Designing a minibinder for a VapC family toxin

How does a small protein grip a surface that offers both greasy side chains and polar backbone? Hydrophobic groups need partners of matching shape, while backbone groups need hydrogen bonds to replace the water they give up. Our target poses both problems. It is a VapC family toxin from a type II toxin-antitoxin system of Nitrospirales.

Here is the target: MIKEGWLAVVQPPHWLAEVAAVIARLDPGRARRAVSLLDALELPVITDSEVYQKACDLSASLAPHVFDTLYHAVALYEPGTVLITADERYYRQAHTIGRIVRLHDFVPSAR

And here is the starting binder, 76 residues forming three helices and a strand: MKKKKKKENERFVRILLKLVDHRFIAAIREPKKPPESKSTAFVFTIILLSRFKETGDESYFELALALWDKLAEKIQ

Predicted structure:
Amino acid sequence: MIKEGWLAVVQPPHWLAEVAAVIARLDPGRARRAVSLLDALELPVITDSEVYQKACDLSASLAPHVFDTLYHAVALYEPGTVLITADERYYRQAHTIGRIVRLHDFVPSAR
Amino acid sequence: MKKKKKKENERFVRILLKLVDHRFIAAIREPKKPPESKSTAFVFTIILLSRFKETGDESYFELALALWDKLAEKIQ
Repeated sequence: MIKEGWLAVVQPPHWLAEVAAVIARLDPGRARRAVSLLDALELPVITDSEVYQKACDLSASLAPHVFDTLYHAVALYEPGTVLITADERYYRQAHTIGRIVRLHDFVPSAR
Repeated sequence: MKKKKKKENERFVRILLKLVDHRFIAAIREPKKPPESKSTAFVFTIILLSRFKETGDESYFELALALWDKLAEKIQ
């Protein structure tokens, strides 16, 4: 079970707000600290208009709201990028578009 | 010092496990050069927690905690 190589995250602008909403519901007493640590990761954010346009196109052709399709649009915009998701409903709706993998199926490339 | 920091880190890793269980979603790429080191460690932590959830094998949780411990040193 050997993993070598580099992995990088790129996020839509609202990613921290979405994570904060989940943590605040699940663990309100620790949410402030947890959000601070996630923010300190300084994950890159993509704000190009083309990403928003692609997110709108995905939303119009599939059911999910733009907040969900923005993640997929970021992956489609960035070369060599896949969306990793634990959201089974989104995966079922969007898997035929490609560039999306279930979290439990993702295997980083070996070096 | 080590006990307090380790307990705090374990609590955070259990929050990450809750995120994995509910709706972790992120765009991931595999660059040919080292990215900033925090992204790689973070994603591997998430993958290991997913493996722990899938298999019940606690060695994955222990590896995720060890990776997070090293990452936390860089962001504090």

Every structure and binding outcome you will meet is computed, and none is measured. A script chooses the swaps, always in the binder, and each mutant is built on the current lead and compared with it.

We begin with p.Phe12Trp + p.Ile47Val. Phe12, in helix 1, rests against target Ala34, Leu37 and Leu38, while Ile47, in helix 2, meets target Phe106 and Pro108. When introduced into this binder, the pair impairs predicted binding. Trp12 reaches the target's Arg33 but leaves Leu38, and Val47 loses Pro108. Either lost hydrophobic contact could be responsible, and we keep the starting design.

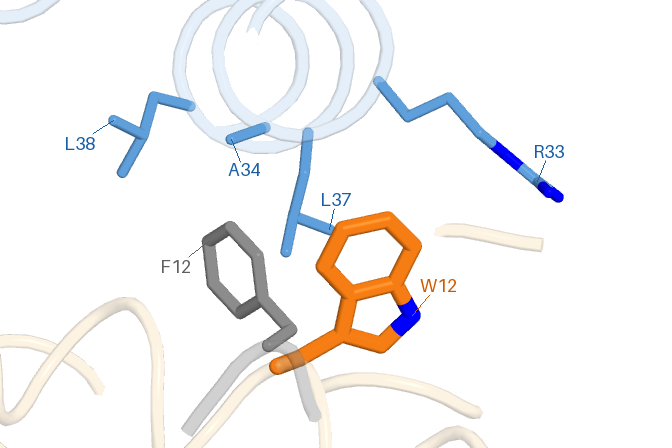
The p.Phe12Trp swap beside target Arg33, Ala34, Leu37 and Leu38, with the old side chain gray, the new one orange and target residues blue. Throughout, dashed lines are the polar contacts of just the one model drawn; the discussion ignores those that don't recur across predictions.

Now take p.Thr40Phe. Thr40, in helix 2, hydrogen-bonds to the backbone of target Leu7. In this mutant, predicted binding is greatly diminished. Those bonds disappear, and Phe40 lies against target Ile2 instead. The site probably needs a compact polar residue that can satisfy the backbone, which a phenyl ring cannot do.

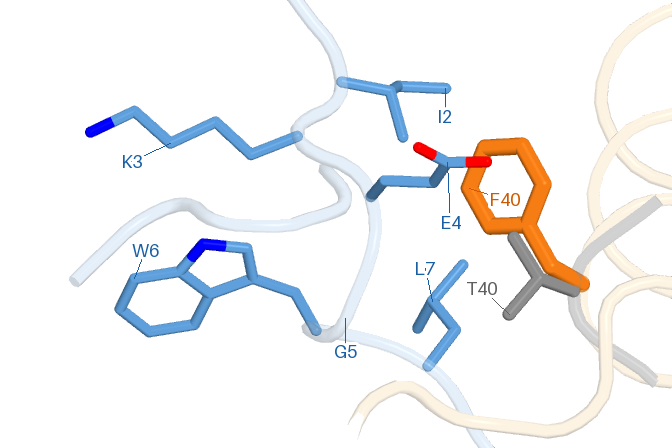
The p.Thr40Phe swap with target residues Ile2 through Leu7.

Next is p.Glu30Leu, in the loop after the strand. Glu30 touches target Leu7 and hydrogen-bonds to Ser109. When this swap is applied, contact with the target is expected to weaken. Leu30 makes a backbone bond with target Gly80, but the Ser109 bonds go, and the binder's Pro31 slips off target Leu7 and Ala8. The carboxylate seems to help hold this loop in place.

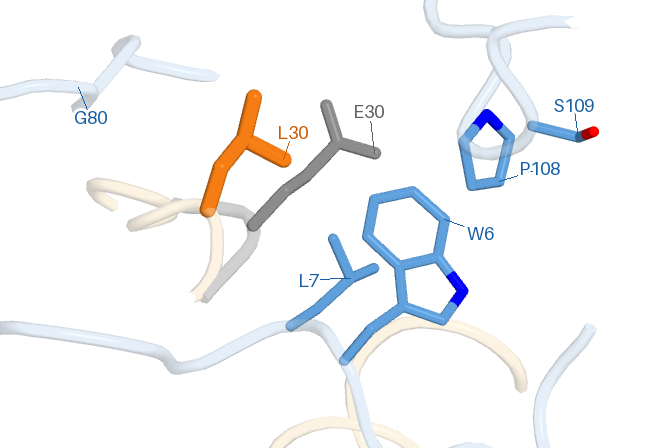
The p.Glu30Leu swap with target Trp6, Leu7, Gly80, Pro108 and Ser109.

In the strand itself, consider p.Ala26Tyr + p.Ile28Tyr. These residues pair with the backbone of target Ile84 and Val82, respectively, and Ile28 also contacts Leu7, Val9 and Ile84. After these swaps, the binder is predicted to bind more loosely. Both pairings survive and Tyr28 finds new partners, including target Trp6 and Phe106, but the binder's Phe24 loses its backbone bond to target Ala86. Two large rings may crowd the strand, though we cannot separate their effects.

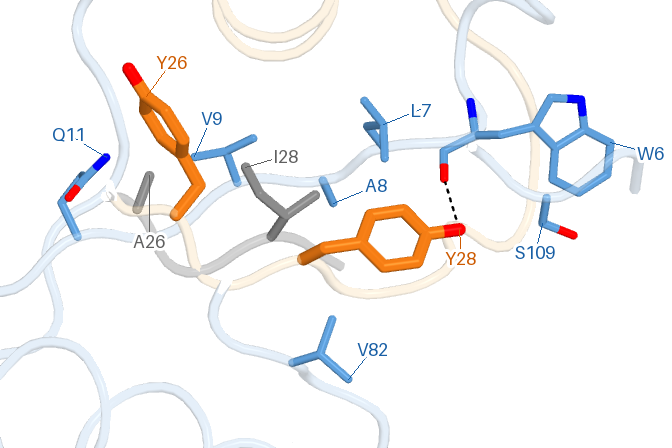
The p.Ile28Tyr and p.Ala26Tyr swaps with target Trp6 through Val9, Gln11, Val82 and Ser109.

Over in helix 3 we have p.Leu71Pro, where the leucine leans on target Leu41. This swap has essentially no effect on predicted binding. Pro71 has no steady partner, and contacts shift elsewhere. Proline usually disrupts helices, so its tolerance suggests that this spot contributes little. A tie leaves the current lead in place.

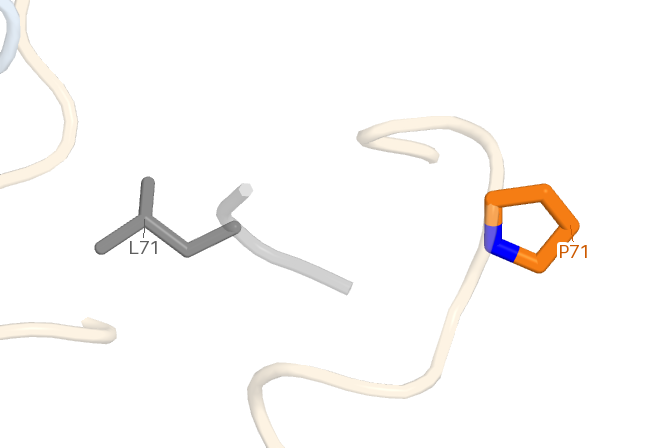
The p.Leu71Pro swap, with the old binder overlaid on the new pose and no target residue near enough to draw.

Now p.Pro34Ser + p.Ser39Val. Pro34, in a loop, sits against target Trp6, and Ser39, in helix 2, touches target Ala8. Predicted binding is diminished. Val39 adds target Val9 and Leu43, but Ser34 leaves Trp6, and the backbone bond to target Ala86 is lost. Proline both stiffens a loop and stacks well on aromatic rings, so its removal may contribute, although neither swap is tried alone.

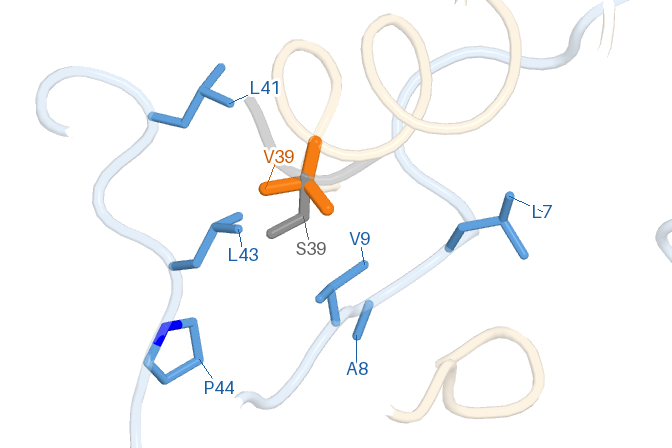
The p.Ser39Val swap with target Leu7, Ala8, Val9, Leu41, Leu43 and Pro44.

What about p.Ile75Phe? Near the end of helix 3, Ile75 contacts target Leu37 and Ala40. With this swap, the modelled grip weakens. Phe75 keeps both partners and adds target Leu41, which the binder's Leu71 gives up. That loss alone is a poor explanation, since Pro71 tolerates it, so the ring may simply fit less well.

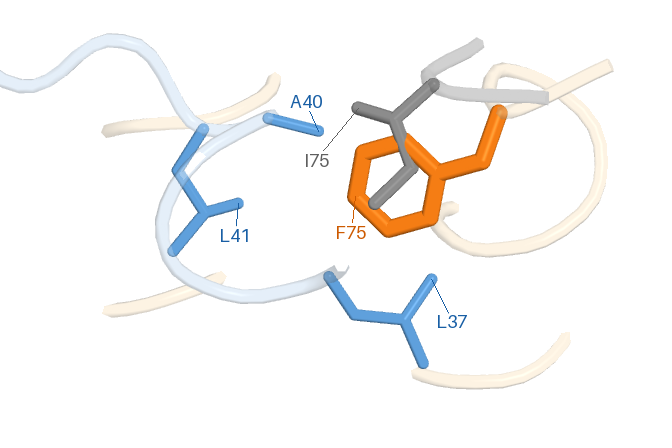
The p.Ile75Phe swap with target Leu37, Ala40 and Leu41.

Then comes p.Ala26His + p.Thr40Val, at the residues bonded to the backbone of target Ile84 and Leu7, respectively. Afterward, the binder is expected to bind far more loosely. His26 keeps its pairing and touches target Val9, but Val40 only grazes Leu7, and the bond to target Ala86 goes too. Valine has threonine's shape without its hydroxyl, so this echoes Phe40 in suggesting that hydrogen bonding matters there. His26 may share the blame.

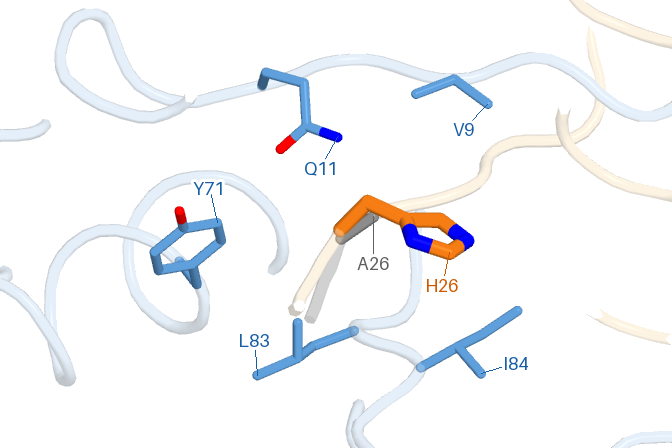
The p.Ala26His swap with target Val9, Gln11, Tyr71, Leu83 and Ile84.

Back in helix 1, p.Leu16Gln replaces a residue that just brushes target Leu38. Introducing it severely impairs predicted binding. Gln16 makes no steady contact, and so small a change at the interface hardly explains the result. Perhaps the leucine supports the binder's own hydrophobic core, where a polar amide would be costly.

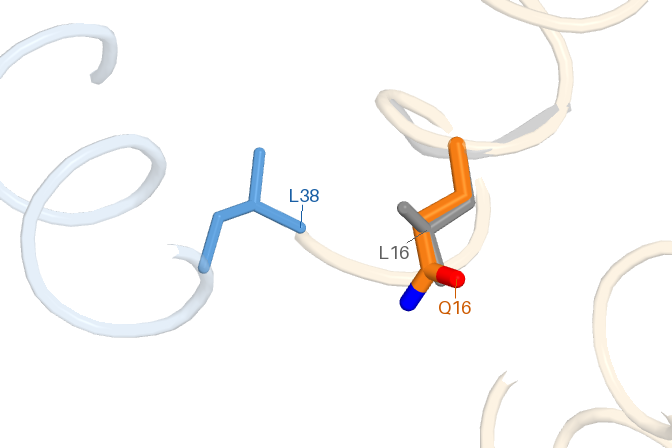
The p.Leu16Gln swap beside target Leu38.

Now p.Glu73Ala, in helix 3, at a residue with no steady target contact. In this mutant, predicted binding is enhanced. Ala73 has no partner either, so contacts give us no explanation, though alanine favors helices and might steady this one. This mutant becomes the current lead.

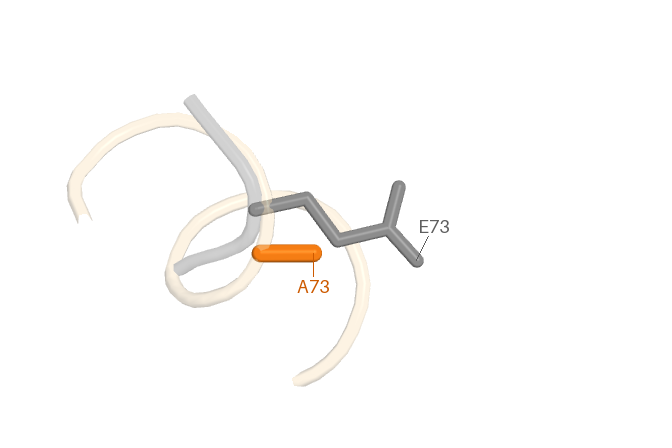
The p.Glu73Ala swap, with no target residue close enough to show.

Onto that lead goes p.Ser37Glu. Ser37, in helix 2, lightly touches the target from Leu41 to Pro44. When this swap is applied, contact is expected to weaken. Glu37 finds no steady partner, and the binder's Thr40 loses its backbone-to-backbone bond with target Leu7. A longer, negative side chain near target Glu42 may nudge the helix out of position.

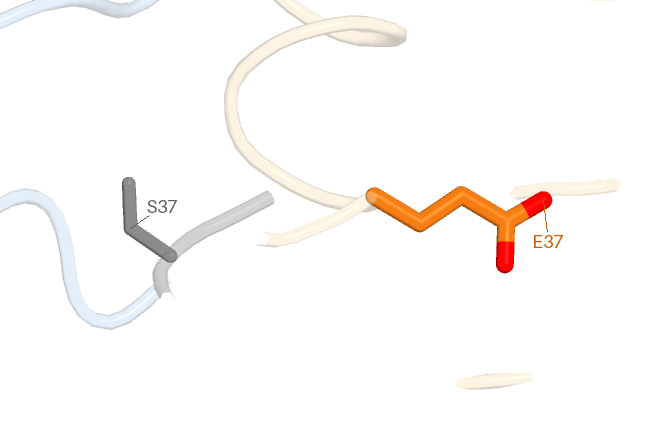
The p.Ser37Glu swap, with the old binder overlaid on the new pose and no target residue within drawing range.

We return to the strand with p.Ile25Ser. Ile25 lies against target Tyr71, Leu83 and Thr85. After this swap, the binder is predicted to bind more tightly. Ser25 gives up Leu83 but keeps the other two, adding a hydrogen bond to Thr85 and a backbone bond to target Gln11. This partly polar spot apparently prefers a hydrogen-bonding residue to a branched hydrocarbon. Ser25 joins Ala73 in the current lead.

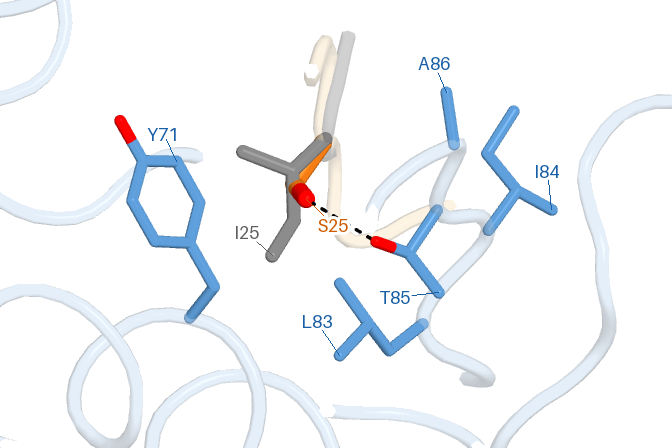
The p.Ile25Ser swap with target Tyr71 and Leu83 through Ala86.

Further along the strand is p.Ile28Val. In the current lead, Ile28 touches target Val9, Ile84 and Phe106 and pairs with the Val82 backbone. The swap leaves predicted binding about the same. Val28 trades Val9 for target Leu7 and retains the rest. Both side chains are branched, hydrophobic and at home in strands, which probably explains the tie. Ile28 stays.

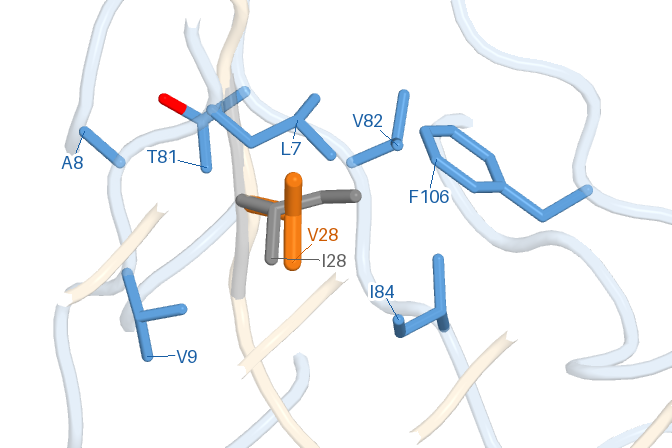
The p.Ile28Val swap with target Leu7, Ala8, Val9, Thr81, Val82, Ile84 and Phe106.

Consider p.Arg23Gly + p.Glu54Thr. Arg23, in the loop before the strand, forms salt bridges with target Asp68 and Asp87, and Glu54, in helix 2, touches target His104. Predicted binding is enhanced. Gly23 gives up the salt bridges and only skims the surface, while Thr54 hydrogen-bonds to His104 and the binder's Ser50 bonds to that histidine's backbone. Glycine may ease the turn into the strand, or helix 2 may sit better, but we cannot assign the credit. Both swaps enter the current lead.

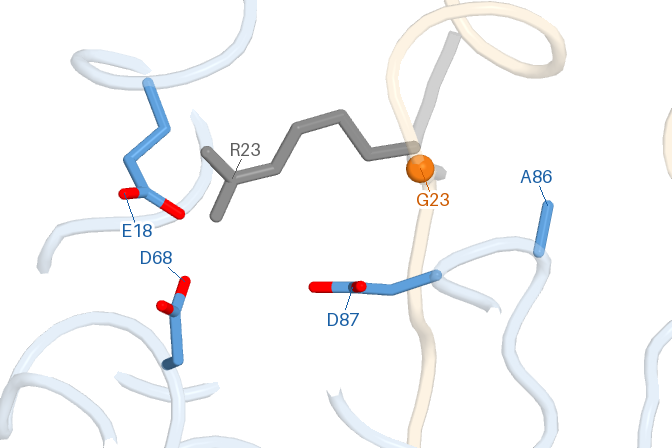
The p.Arg23Gly swap with target Glu18, Asp68, Ala86 and Asp87.

Next, p.Arg29Ala. This strand arginine pairs with the backbone of target Ala8, touches Thr81 and forms a salt bridge with Glu78. With the swap, the modelled hold should persist largely unchanged. Ala29 loses the bridge but keeps the other two contacts, suggesting that the backbone matters more here than the charge. The lead retains Arg29.

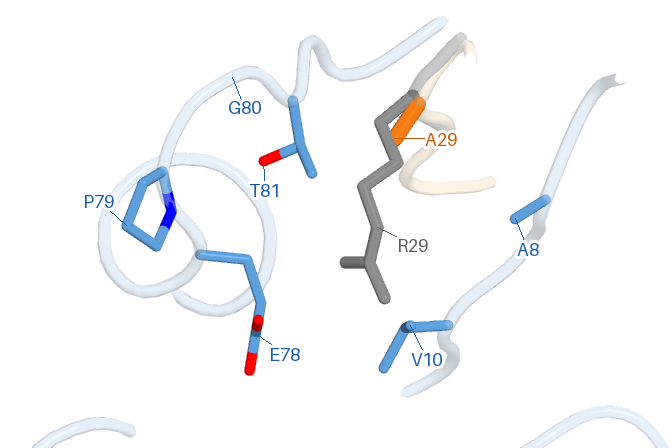
The p.Arg29Ala swap with target Ala8, Val10 and Glu78 through Thr81.

Now p.Thr54Arg, at the threonine that touches and hydrogen-bonds to target His104. After this swap, the binder is predicted to bind much as before. Arg54 stays against the histidine without the hydrogen bond, so that bond seems dispensable, and we should be wary of crediting it for the earlier gain. Thr54 remains.

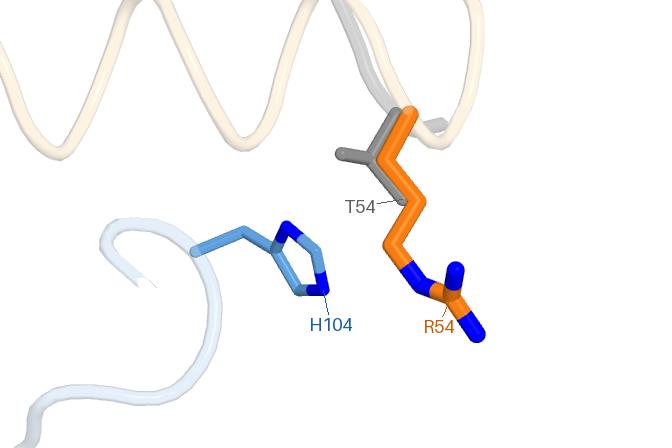
The p.Thr54Arg swap beside target His104.

Take p.Arg51Trp + p.Leu71Tyr. Arg51, in helix 2, hydrogen-bonds to the backbone of target His104 and Phe106, and Leu71 rests on target Leu41. Together, these swaps impair predicted binding. Trp51 holds on to His104 but loses the Phe106 bond, while Tyr71 has no steady contact. Arginine can donate to several carbonyls at once, so its loss is a plausible cause, but the bulk of Tyr71 could also matter.

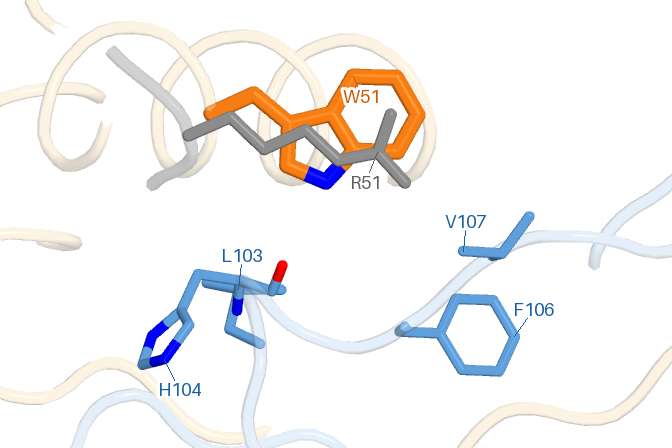
The p.Arg51Trp swap with target Leu103, His104, Phe106 and Val107.

Here is p.Ser25Lys, replacing the serine that touches target Tyr71 and bonds to Thr85 and Gln11. Predicted binding is preserved. Lys25 keeps the Gln11 bond and exchanges the Thr85 bond for salt bridges with target Asp68 and Asp87, while helix 2 loses some contact with target His104. These changes may offset one another, and the position seems to accept polar residues of quite different lengths. We keep Ser25.

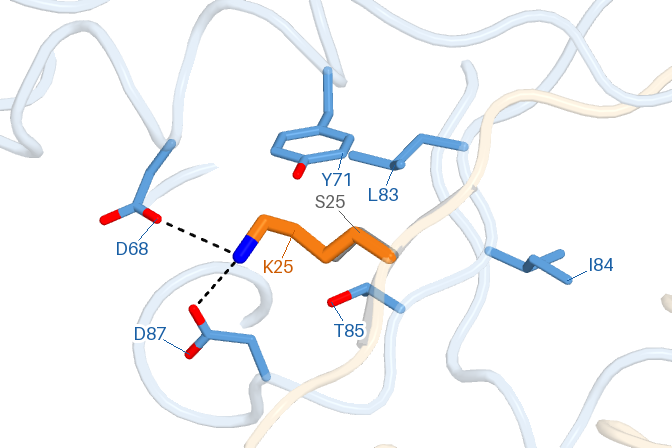
The p.Ser25Lys swap with target Asp68, Tyr71, Leu83, Ile84, Thr85 and Asp87.

Then there is p.Glu36Asp, at a loop residue with no steady partner. When it is applied, contact with the target is expected to remain much the same. Asp36 merely brushes target Leu41, and keeping the charge at a peripheral position probably changes little. The current lead stands.

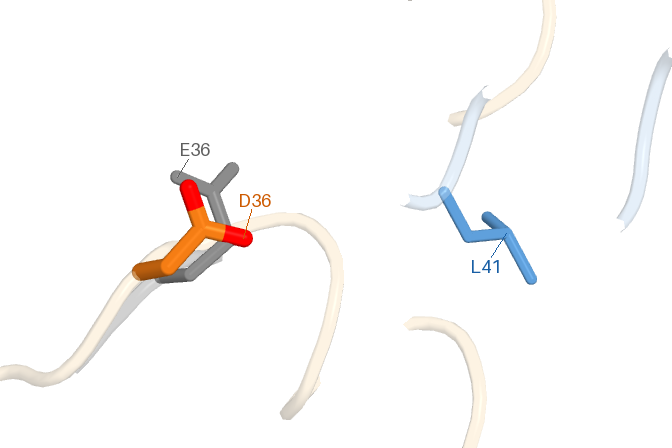
The p.Glu36Asp swap beside target Leu41.

The best design overall therefore carries p.Arg23Gly + p.Ile25Ser + p.Glu54Thr + p.Glu73Ala. It is predicted to bind far better than the starting binder, and its modelled interface is a confident one.

Here is its sequence: MKKKKKKENERFVRILLKLVDHGFSAAIREPKKPPESKSTAFVFTIILLSRFKTTGDESYFELALALWDKLAAKIQ

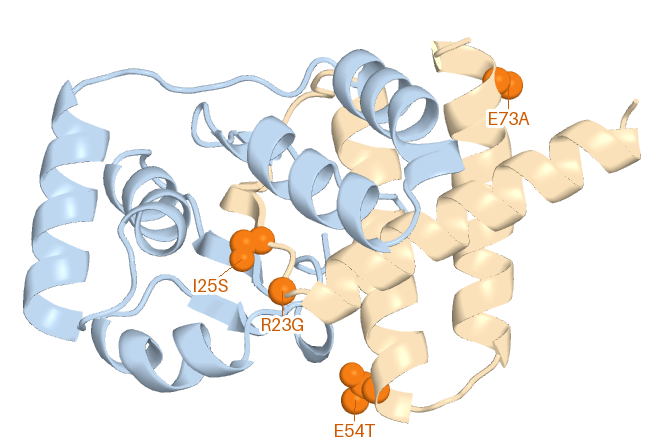
The whole final complex, with the target pale blue, the binder pale orange and side chains that differ from the start as orange spheres.

So what does this target want? The predictions favor a binder strand, residues 25 to 29, that pairs with target backbone on both sides, at Ala8 and Val10 and at Val82 and Ile84. They favor a polar residue at 25 and a branched hydrophobic one at 28, with alanine the safest choice at 26. Beyond the strand, the favored binder keeps Glu30 for target Ser109, Pro34 against target Trp6 and, especially, Thr40 for the backbone of target Leu7.

The binder's helices supply the hydrophobic cover. Phe12, Ile15, Leu19, Phe42 and Ile75 meet the target's helical surface, Ile47 meets target Phe106, and Arg51 offers hydrogen bonds to the backbone nearby. The models also favor leucine at 16, a small residue at 37, alanine at 73, and Gly23 together with Thr54, while positions 29, 36 and 54 allow some variation.

The predictions argue against hydrophobic replacements for the binder's Thr40 or Glu30, glutamine at 16 and glutamate at 37. Every mutant that introduces a large aromatic side chain is also predicted to bind less well, although several carry a second swap. Salt bridges at binder positions 23, 25 and 29 appear optional, so the predictions put backbone pairing and a close fit ahead of added charge or bulk.